Mutating a minibinder against a Paenibacillus protein

The target was the copper amine oxidase N-terminal domain-containing protein from Paenibacillus.

Target sequence: MWLLLCMTLLFSPNQAIPQLTVTQPIAGAAQVELFDTDKERVVERFDNSASFQVVAQSLLNSVNGRVMEINPSLSRAMIVKIPLAPPKKLIHTPSGINTTISDVYVIMSRERPRPYMILRTTENETLLVEFAEETAELKKLVHLTP

Starting binder sequence: QREARRRILAALIENPGEYIRAIVDEIVRANGPDADEEIRRRARDLYLAEVLDFMFEYLRDDD

Here is the predicted structure of the unmutated complex.
Amino acid sequence: MWLLLCMTLLFSPNQAIPQLTVTQPIAGAAQVELFDTDKERVVERFDNSASFQVVAQSLLNSVNGRVMEINPSLSRAMIVKIPLAPPKKLIHTPSGINTTISDVYVIMSRERPRPYMILRTTENETLLVEFAEETAELKKLVHLTP
Amino acid sequence: QREARRRILAALIENPGEYIRAIVDEIVRANGPDADEEIRRRARDLYLAEVLDFMFEYLRDDD
Repeated sequence: MWLLLCMTLLFSPNQAIPQLTVTQPIAGAAQVELFDTDKERVVERFDNSASFQVVAQSLLNSVNGRVMEINPSLSRAMIVKIPLAPPKKLIHTPSGINTTISDVYVIMSRERPRPYMILRTTENETLLVEFAEETAELKKLVHLTP
Repeated sequence: QREARRRILAALIENPGEYIRAIVDEIVRANGPDADEEIRRRARDLYLAEVLDFMFEYLRDDD
């Protein structure tokens, strides 16, 4: 019900949201985006450089568990979307993870003791994971204060 | 309009539990209370996937 209500508001007959003409390169060239949940918008976009791919791989390599809370905070957060080009394999046997990741979302909320990640798989599944790597290098790349 | 989209996002962020709870209540009713933690996390994951798509795909301002 809630999703139908949201979709109805977004696609009402009086809105001029052209579905086809709002296209951006998706495969391989998609930008890194920084979303500020306090401002409720993408505040900066970046070329998806090798540095971002290396940081994303390092974060994935440090996955050490799944997020267990039912309602992890998105409030007062900075969210970095890193499309993976190419998609990267993630294997973490203790958590039962053996899949290929297409997108990484790093969630840095001031309401949570540690950042977490939301991962989108190539099969369009979603995983929430904890990780051990520090976010300092990522913050530097997206111009956030450590 | 951008302001309307932002109001929708704020509602999504403020009330994630209502959507998740509605899905979980239906599934728990069918499966019993002891099986509901993993089901709750799956509902959470579906919800967060929709919120992220809304943030990065539907709220994108293309100048």

All structures and outcomes described here were predicted by computation, and none was measured.

1. The binder mutations Glu50→Gln and Arg60→Lys were predicted to be neutral relative to the starting design, the first template. Arg60 had formed a salt bridge with target Glu33, but lay near the like charges of target Arg45 and Lys81. Lys60 lost the bridge, while the backbone of binder Asp61 gained a hydrogen bond to target Arg45, perhaps in compensation. Gln50, in helix 3, only grazed the target. The template was kept.

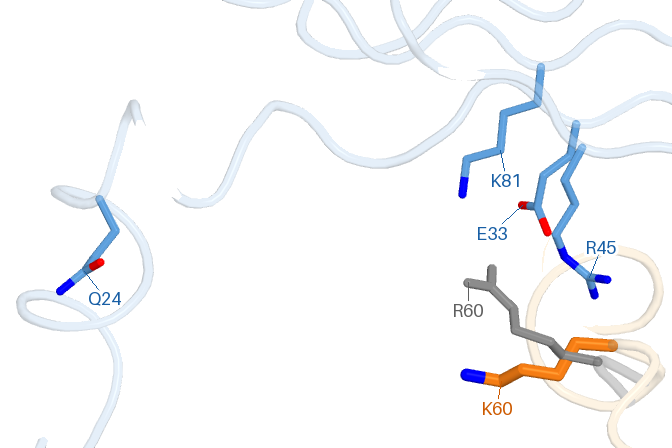
Arg60→Lys, with the old side chain in gray, the new one in orange, and target Gln24, Glu33, Arg45 and Lys81 in blue. In every panel, a dashed line is a polar contact in that particular model; a bond that most other predictions lack is treated as absent in the text.

2. A variant carrying Leu9→Asn, Ala49→Ile, Phe56→Leu and Glu57→Arg ranked far lower. In the template, Leu9 lay against target Phe35 and Glu40, and Phe56 sat among target Glu33, Phe35, Val42, Ile79, Lys81 and Tyr105. A polar residue at 9 and a smaller one at 56 may have weakened this packing, but the variant could not be placed reliably on the target, and no single cause was isolated.

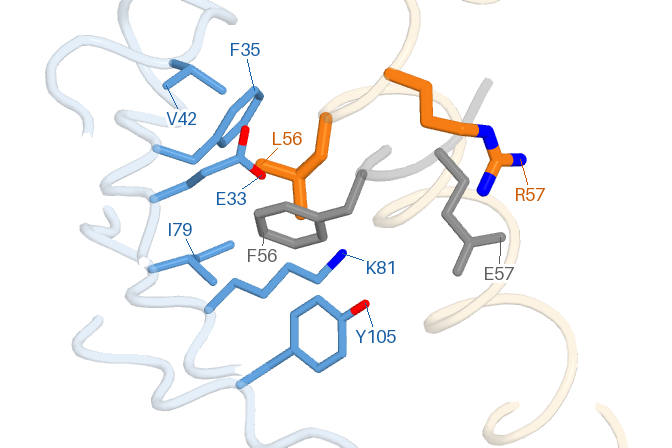
Phe56→Leu and Glu57→Arg with target Phe35, Val42, Ile79, Lys81 and Tyr105.

3. Asp45→Asn and Arg60→Ser left predicted affinity about the same. Asn45, in helix 3, stayed against target Thr126 and added a hydrogen bond to its backbone. In the terminal loop, Ser60 exchanged the salt bridge for a backbone hydrogen bond to target Arg45, and the binder shifted. The bridge to target Glu33 again appeared dispensable, and neither mutation was retained.

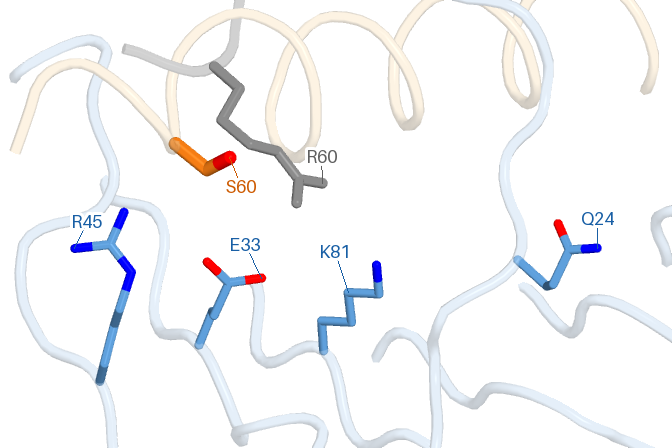
Arg60→Ser beside target Glu33, Arg45 and Lys81.

4. Together, Ile13→Gln, Arg41→Trp, Phe56→Asp and Asp62→Thr were predicted to destabilize the complex severely. No dependable binding geometry emerged. Ile13 had rested on target Thr37, and binder Arg41 had hydrogen-bonded to the backbone of target Met68. Asp56 was a likely culprit, since burying a carboxylate in the largely nonpolar site of Phe56 would strip it of water, although the other mutations may have contributed.

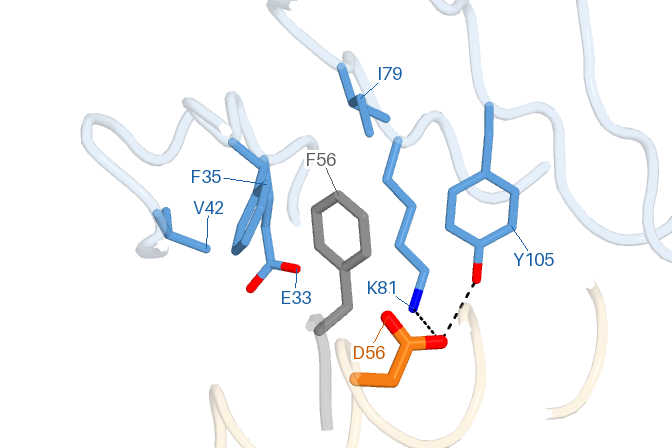
Phe56→Asp among target Glu33, Phe35, Val42, Ile79, Lys81 and Tyr105.

5. With Leu9→Ala, Leu48→Trp, Phe54→Asp and Met55→Ile, predicted affinity fell sharply. Leu48, in helix 3, had fitted against target Leu74, Ile118 and Leu128, where tryptophan may have been too bulky. Leu9 and Met55 had both contacted target Phe35, which shorter side chains might not reach. These explanations remained tentative because the variant's position on the target was uncertain.

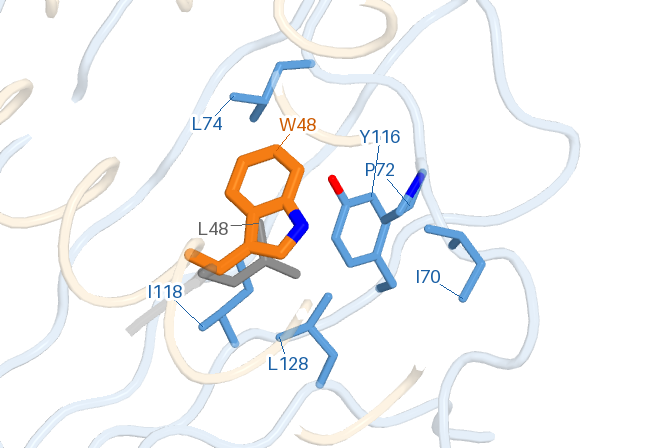
Leu48→Trp with target Ile70, Pro72, Leu74, Tyr116, Ile118 and Leu128.

6. The pair Arg6→Leu and Leu59→Ile ranked level with the template, which stayed in place. Leu6, in helix 1, preserved the packing against target Glu40 and removed a positive charge near target Arg41, suggesting that this repulsion cost little. Residue 59 only brushed target Glu40 with either side chain.

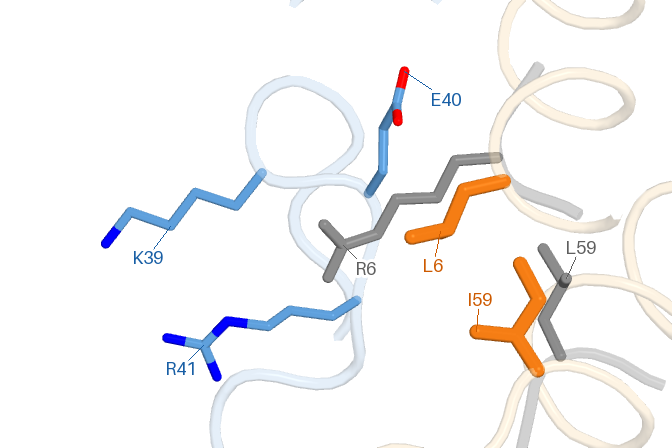
Arg6→Leu and Leu59→Ile near target Lys39, Glu40 and Arg41.

7. Introducing Arg41→Ile and Tyr47→His into helix 3 was predicted to be neutral. Isoleucine could not reproduce the arginine's hydrogen bond to the backbone of target Met68 and made only glancing contact with target Met68 and Ile70, so that bond seemed inessential. Residue 47 had no consistent partner before or after. The template was unchanged.

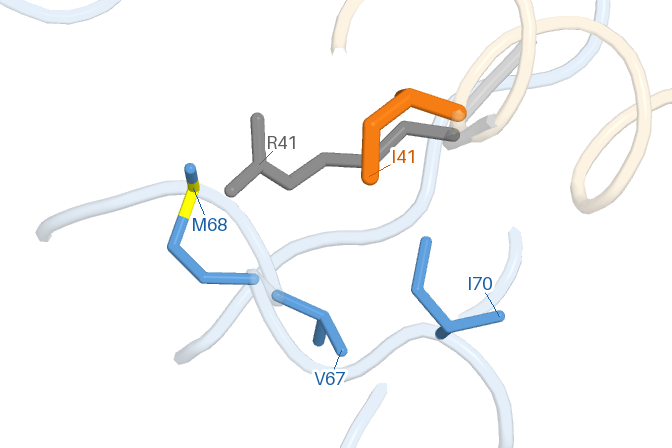
Arg41→Ile beside target Val67, Met68 and Ile70.

8. Leu12→Ile combined with Phe56→Glu was predicted to be strongly deleterious, and no reliable complex was obtained. Because Leu12 had no persistent contact with the target and its replacement was conservative, suspicion fell mainly on Glu56. As in variant 4, an acid replaced a well-packed aromatic ring, at a site where target Glu33 could also repel it.

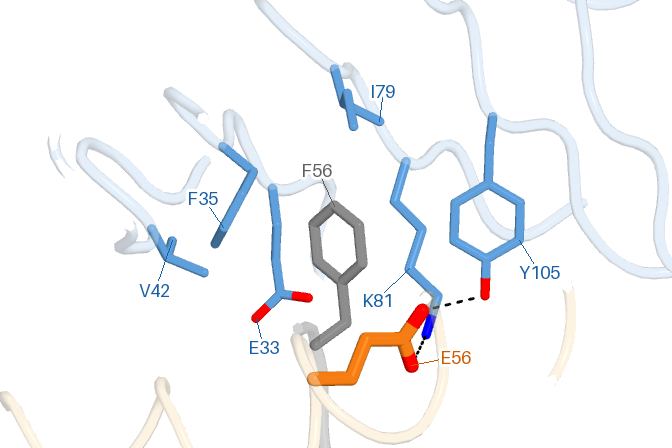
Phe56→Glu among target Glu33, Phe35, Val42, Ile79, Lys81 and Tyr105.

9. The variant with Arg5→Tyr and Arg40→Tyr ranked higher. Local contacts did not explain why: residue 5, in helix 1, still lacked a steady partner, and residue 40, in helix 3, still only skimmed target Ile70. Elsewhere, binder Pro16 met target Asn71 and binder Ile23 met target Trp2, while binder Arg6 no longer lay near the like charge of target Arg41. Both tyrosines entered the new template.

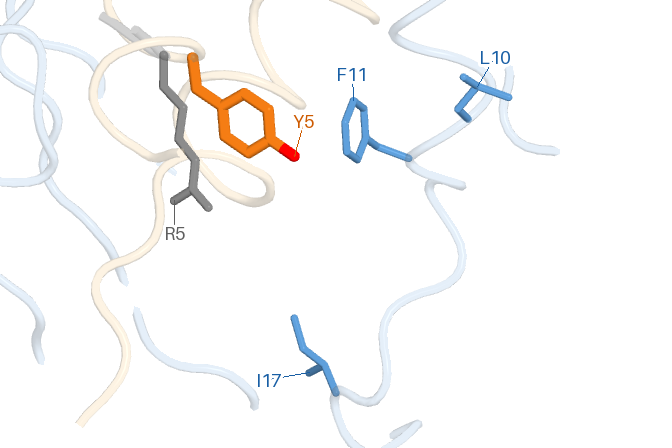
Arg5→Tyr with target Leu10, Phe11 and Ile17.

10. After Ala10→Arg and Arg41→Ile, predicted affinity rose. Ala10, in helix 1, had scarcely reached target Glu40, whereas the long, cationic arginine formed a salt bridge with it. The binder shifted, and Ile41 packed against target Ile70 in place of the old contacts with target Met68. Since Ile41 had been part of neutral variant 7, the salt bridge was the more plausible source of the gain, though it was not tested alone. This variant became the template.

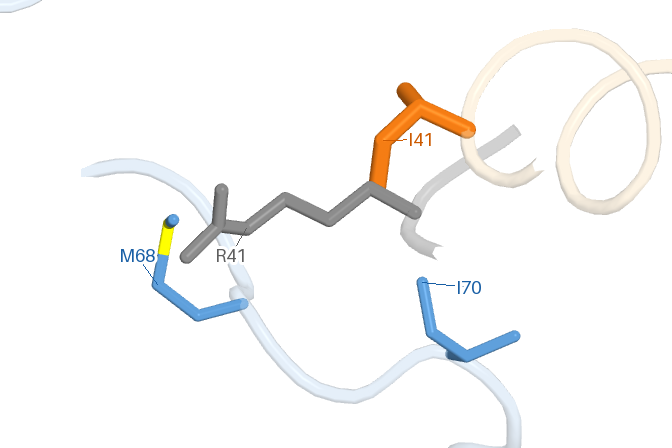
Arg41→Ile beside target Met68 and Ile70.

11. Glu37→Tyr and Ala49→Gly, both in helix 3, were jointly predicted to be deleterious. Unlike the glutamate, Tyr37 engaged the target, packing against its Met68 and Ile70 and hydrogen-bonding to the Met68 backbone. The backbone of Gly49 bonded to target Arg120. However, other contacts disappeared, including a salt bridge from binder Glu57 to target Lys81. Glycine in mid-helix may have loosened the scaffold enough to outweigh the new interactions.

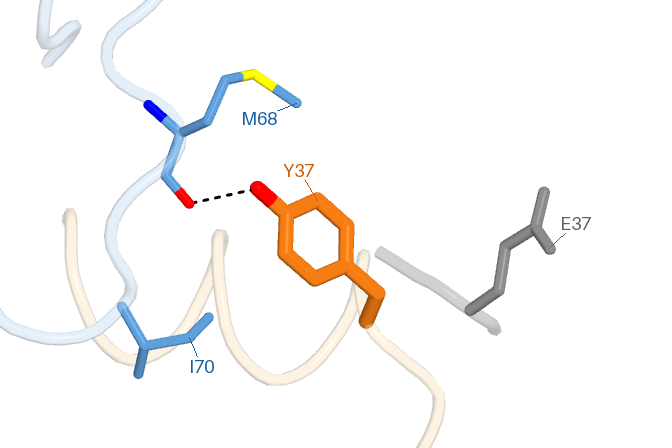
Glu37→Tyr with target Met68 and Ile70, the old binder superimposed on the new pose.

12. The combination of Leu12→Phe and Pro16→Leu ranked lower. Phe12, in helix 1, found new packing against target Leu3 and Met7, and Leu16, in helix 2, kept the proline's contact with target Asn71. The binder moved, however, separating its Val51 from target Leu74 and its Glu57 from target Lys81. The added hydrophobic contact apparently did not repay the disturbance elsewhere.

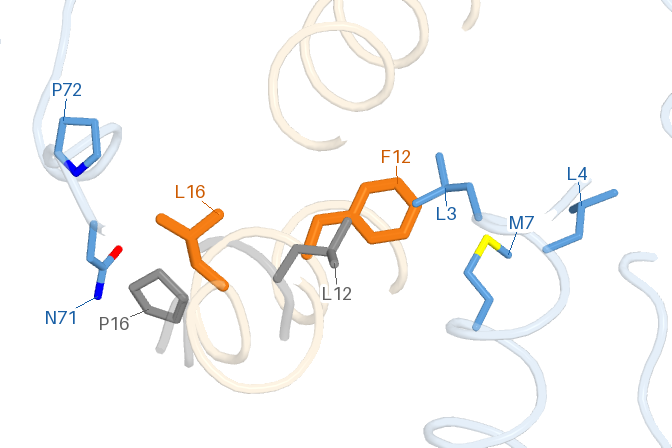
Leu12→Phe and Pro16→Leu with target Leu3, Leu4, Met7, Asn71 and Pro72.

13. Tyr5→Phe, Arg10→Gln, Gly17→Pro and Leu52→Met were predicted to destabilize the complex greatly. Met52 kept the leucine's contacts with target Tyr105 and Ile118 and also reached target Leu74, Ile79 and Ile107. Uncharged Gln10 lost the salt bridge to target Glu40, while residues 5 and 17 still contributed little direct contact. The lost bridge, a proline in helix 2 or crowding by methionine could each have accounted for the shifted binder and its rank.

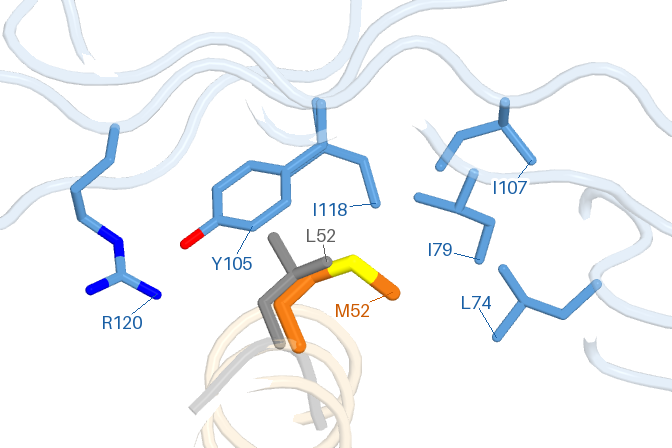
Leu52→Met among target Leu74, Ile79, Tyr105, Ile107, Ile118 and Arg120.

14. When Tyr5→Arg was paired with Phe56→Leu, predicted affinity fell steeply. Leu56 still touched target Phe35, Lys81 and Tyr105 but no longer reached target Glu33, Val42 or Ile79, and the binder shifted. Hydrophobicity alone thus seemed insufficient without the breadth of the ring. Residue 5 had no steady contact in either form, but its reversion undid part of variant 9 and may have added to the loss.

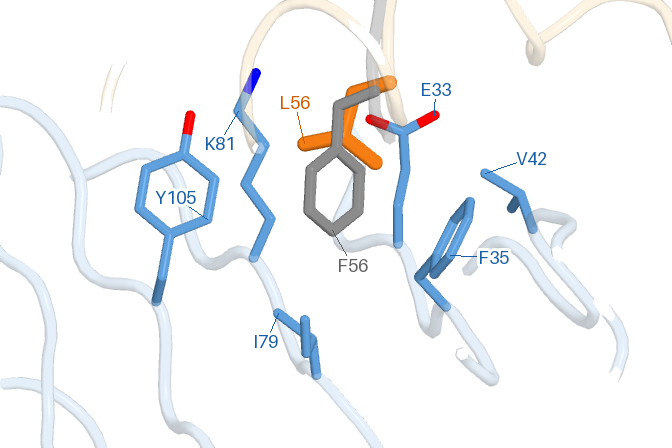
Phe56→Leu among target Glu33, Phe35, Val42, Ile79, Lys81 and Tyr105.

15. The set Gly17→Asp, Glu37→Tyr, Ile39→Thr and Leu59→Gly was predicted to stabilize the complex. Asp17 hydrogen-bonded to target Asn71, which glycine had hardly touched, and Tyr37 again engaged target Met68 and Ile70. Thr39 made no lasting contact. At the end of helix 3, Gly59 formed a main-chain hydrogen bond with the backbone of target Val42, perhaps because losing the side chain allowed a closer approach. As the binder shifted, its Tyr5 replaced its Arg6 against target Glu40. The credit could not be divided, and all four mutations passed into the template.

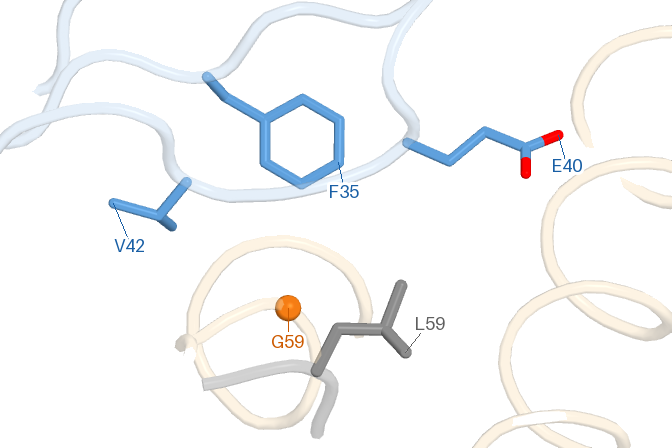
Leu59→Gly near target Phe35, Glu40 and Val42.

16. A variant bearing Leu9→Gly, Pro16→Met, Phe56→His and Arg60→Gly ranked far lower. Gly9 lost the leucine's packing against target Phe35, and the smaller, more polar His56 retained only target Lys81 as a partner. Gly60 gave up the salt bridge to target Glu33, and binder Met55 parted from target Ile79. Met16 added contact with target Leu74, but this was probably minor beside the loss of packing around target Phe35.

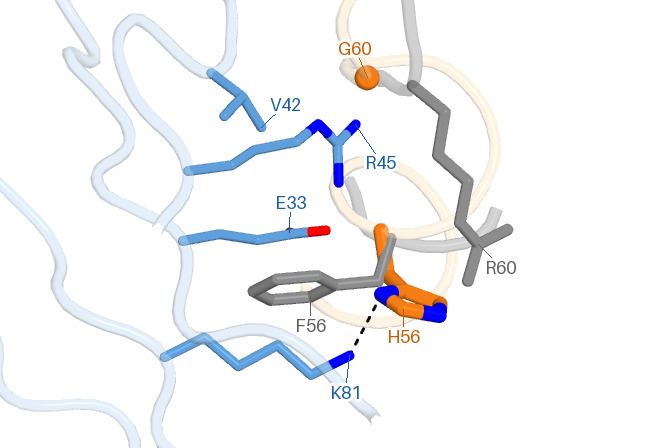
Phe56→His and Arg60→Gly with target Glu33, Val42, Arg45 and Lys81, the old binder superimposed on the new pose.

Variant 15 was the best design overall, ranking far higher than the start with a confidently predicted interface. It carried Arg5→Tyr, Ala10→Arg, Gly17→Asp, Glu37→Tyr, Ile39→Thr, Arg40→Tyr, Arg41→Ile and Leu59→Gly.

Final binder sequence: QREAYRRILRALIENPDEYIRAIVDEIVRANGPDADYETYIRARDLYLAEVLDFMFEYGRDDD

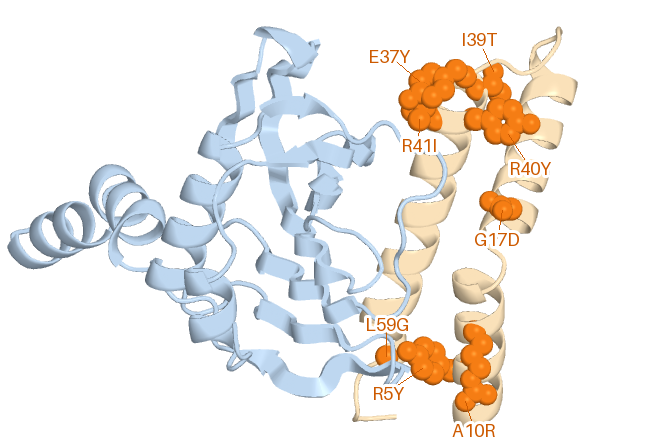
The final complex, with the target in pale blue, the binder in pale orange and side chains that differ from the start as orange spheres.

The predictions favored a binder that laid a hydrophobic face of helix 3 across the target's strands. Phe56 occupied the site lined by target Phe35, Val42, Ile79 and Tyr105, supported by Leu52, Met55 and, from helix 1, Leu9, while Leu48 covered target Leu74, Ile118 and Leu128. Binder Arg44 bonded to the backbone of target Val67 and Glu69, and binder Asp53 paired with target Arg120, though neither was varied.

Around this core, the higher-ranking combinations placed arginine at 10 and tyrosine at 5 against target Glu40, tyrosines at 37 and 40 against the target loop bearing Met68 and Ile70, a hydrogen-bond acceptor at 17 for target Asn71, and glycine at 59 beside target Val42. Binder positions 6 and 41 tolerated aliphatic residues, and position 60 accepted lysine or serine. The predictions disfavored every variant that made residue 56 smaller or more polar, or shortened Leu9, as well as those with tryptophan at 48, glycine at 49 or methionine at 52, although each of these came with other mutations. New contacts were no guarantee of higher predicted affinity when established ones were lost.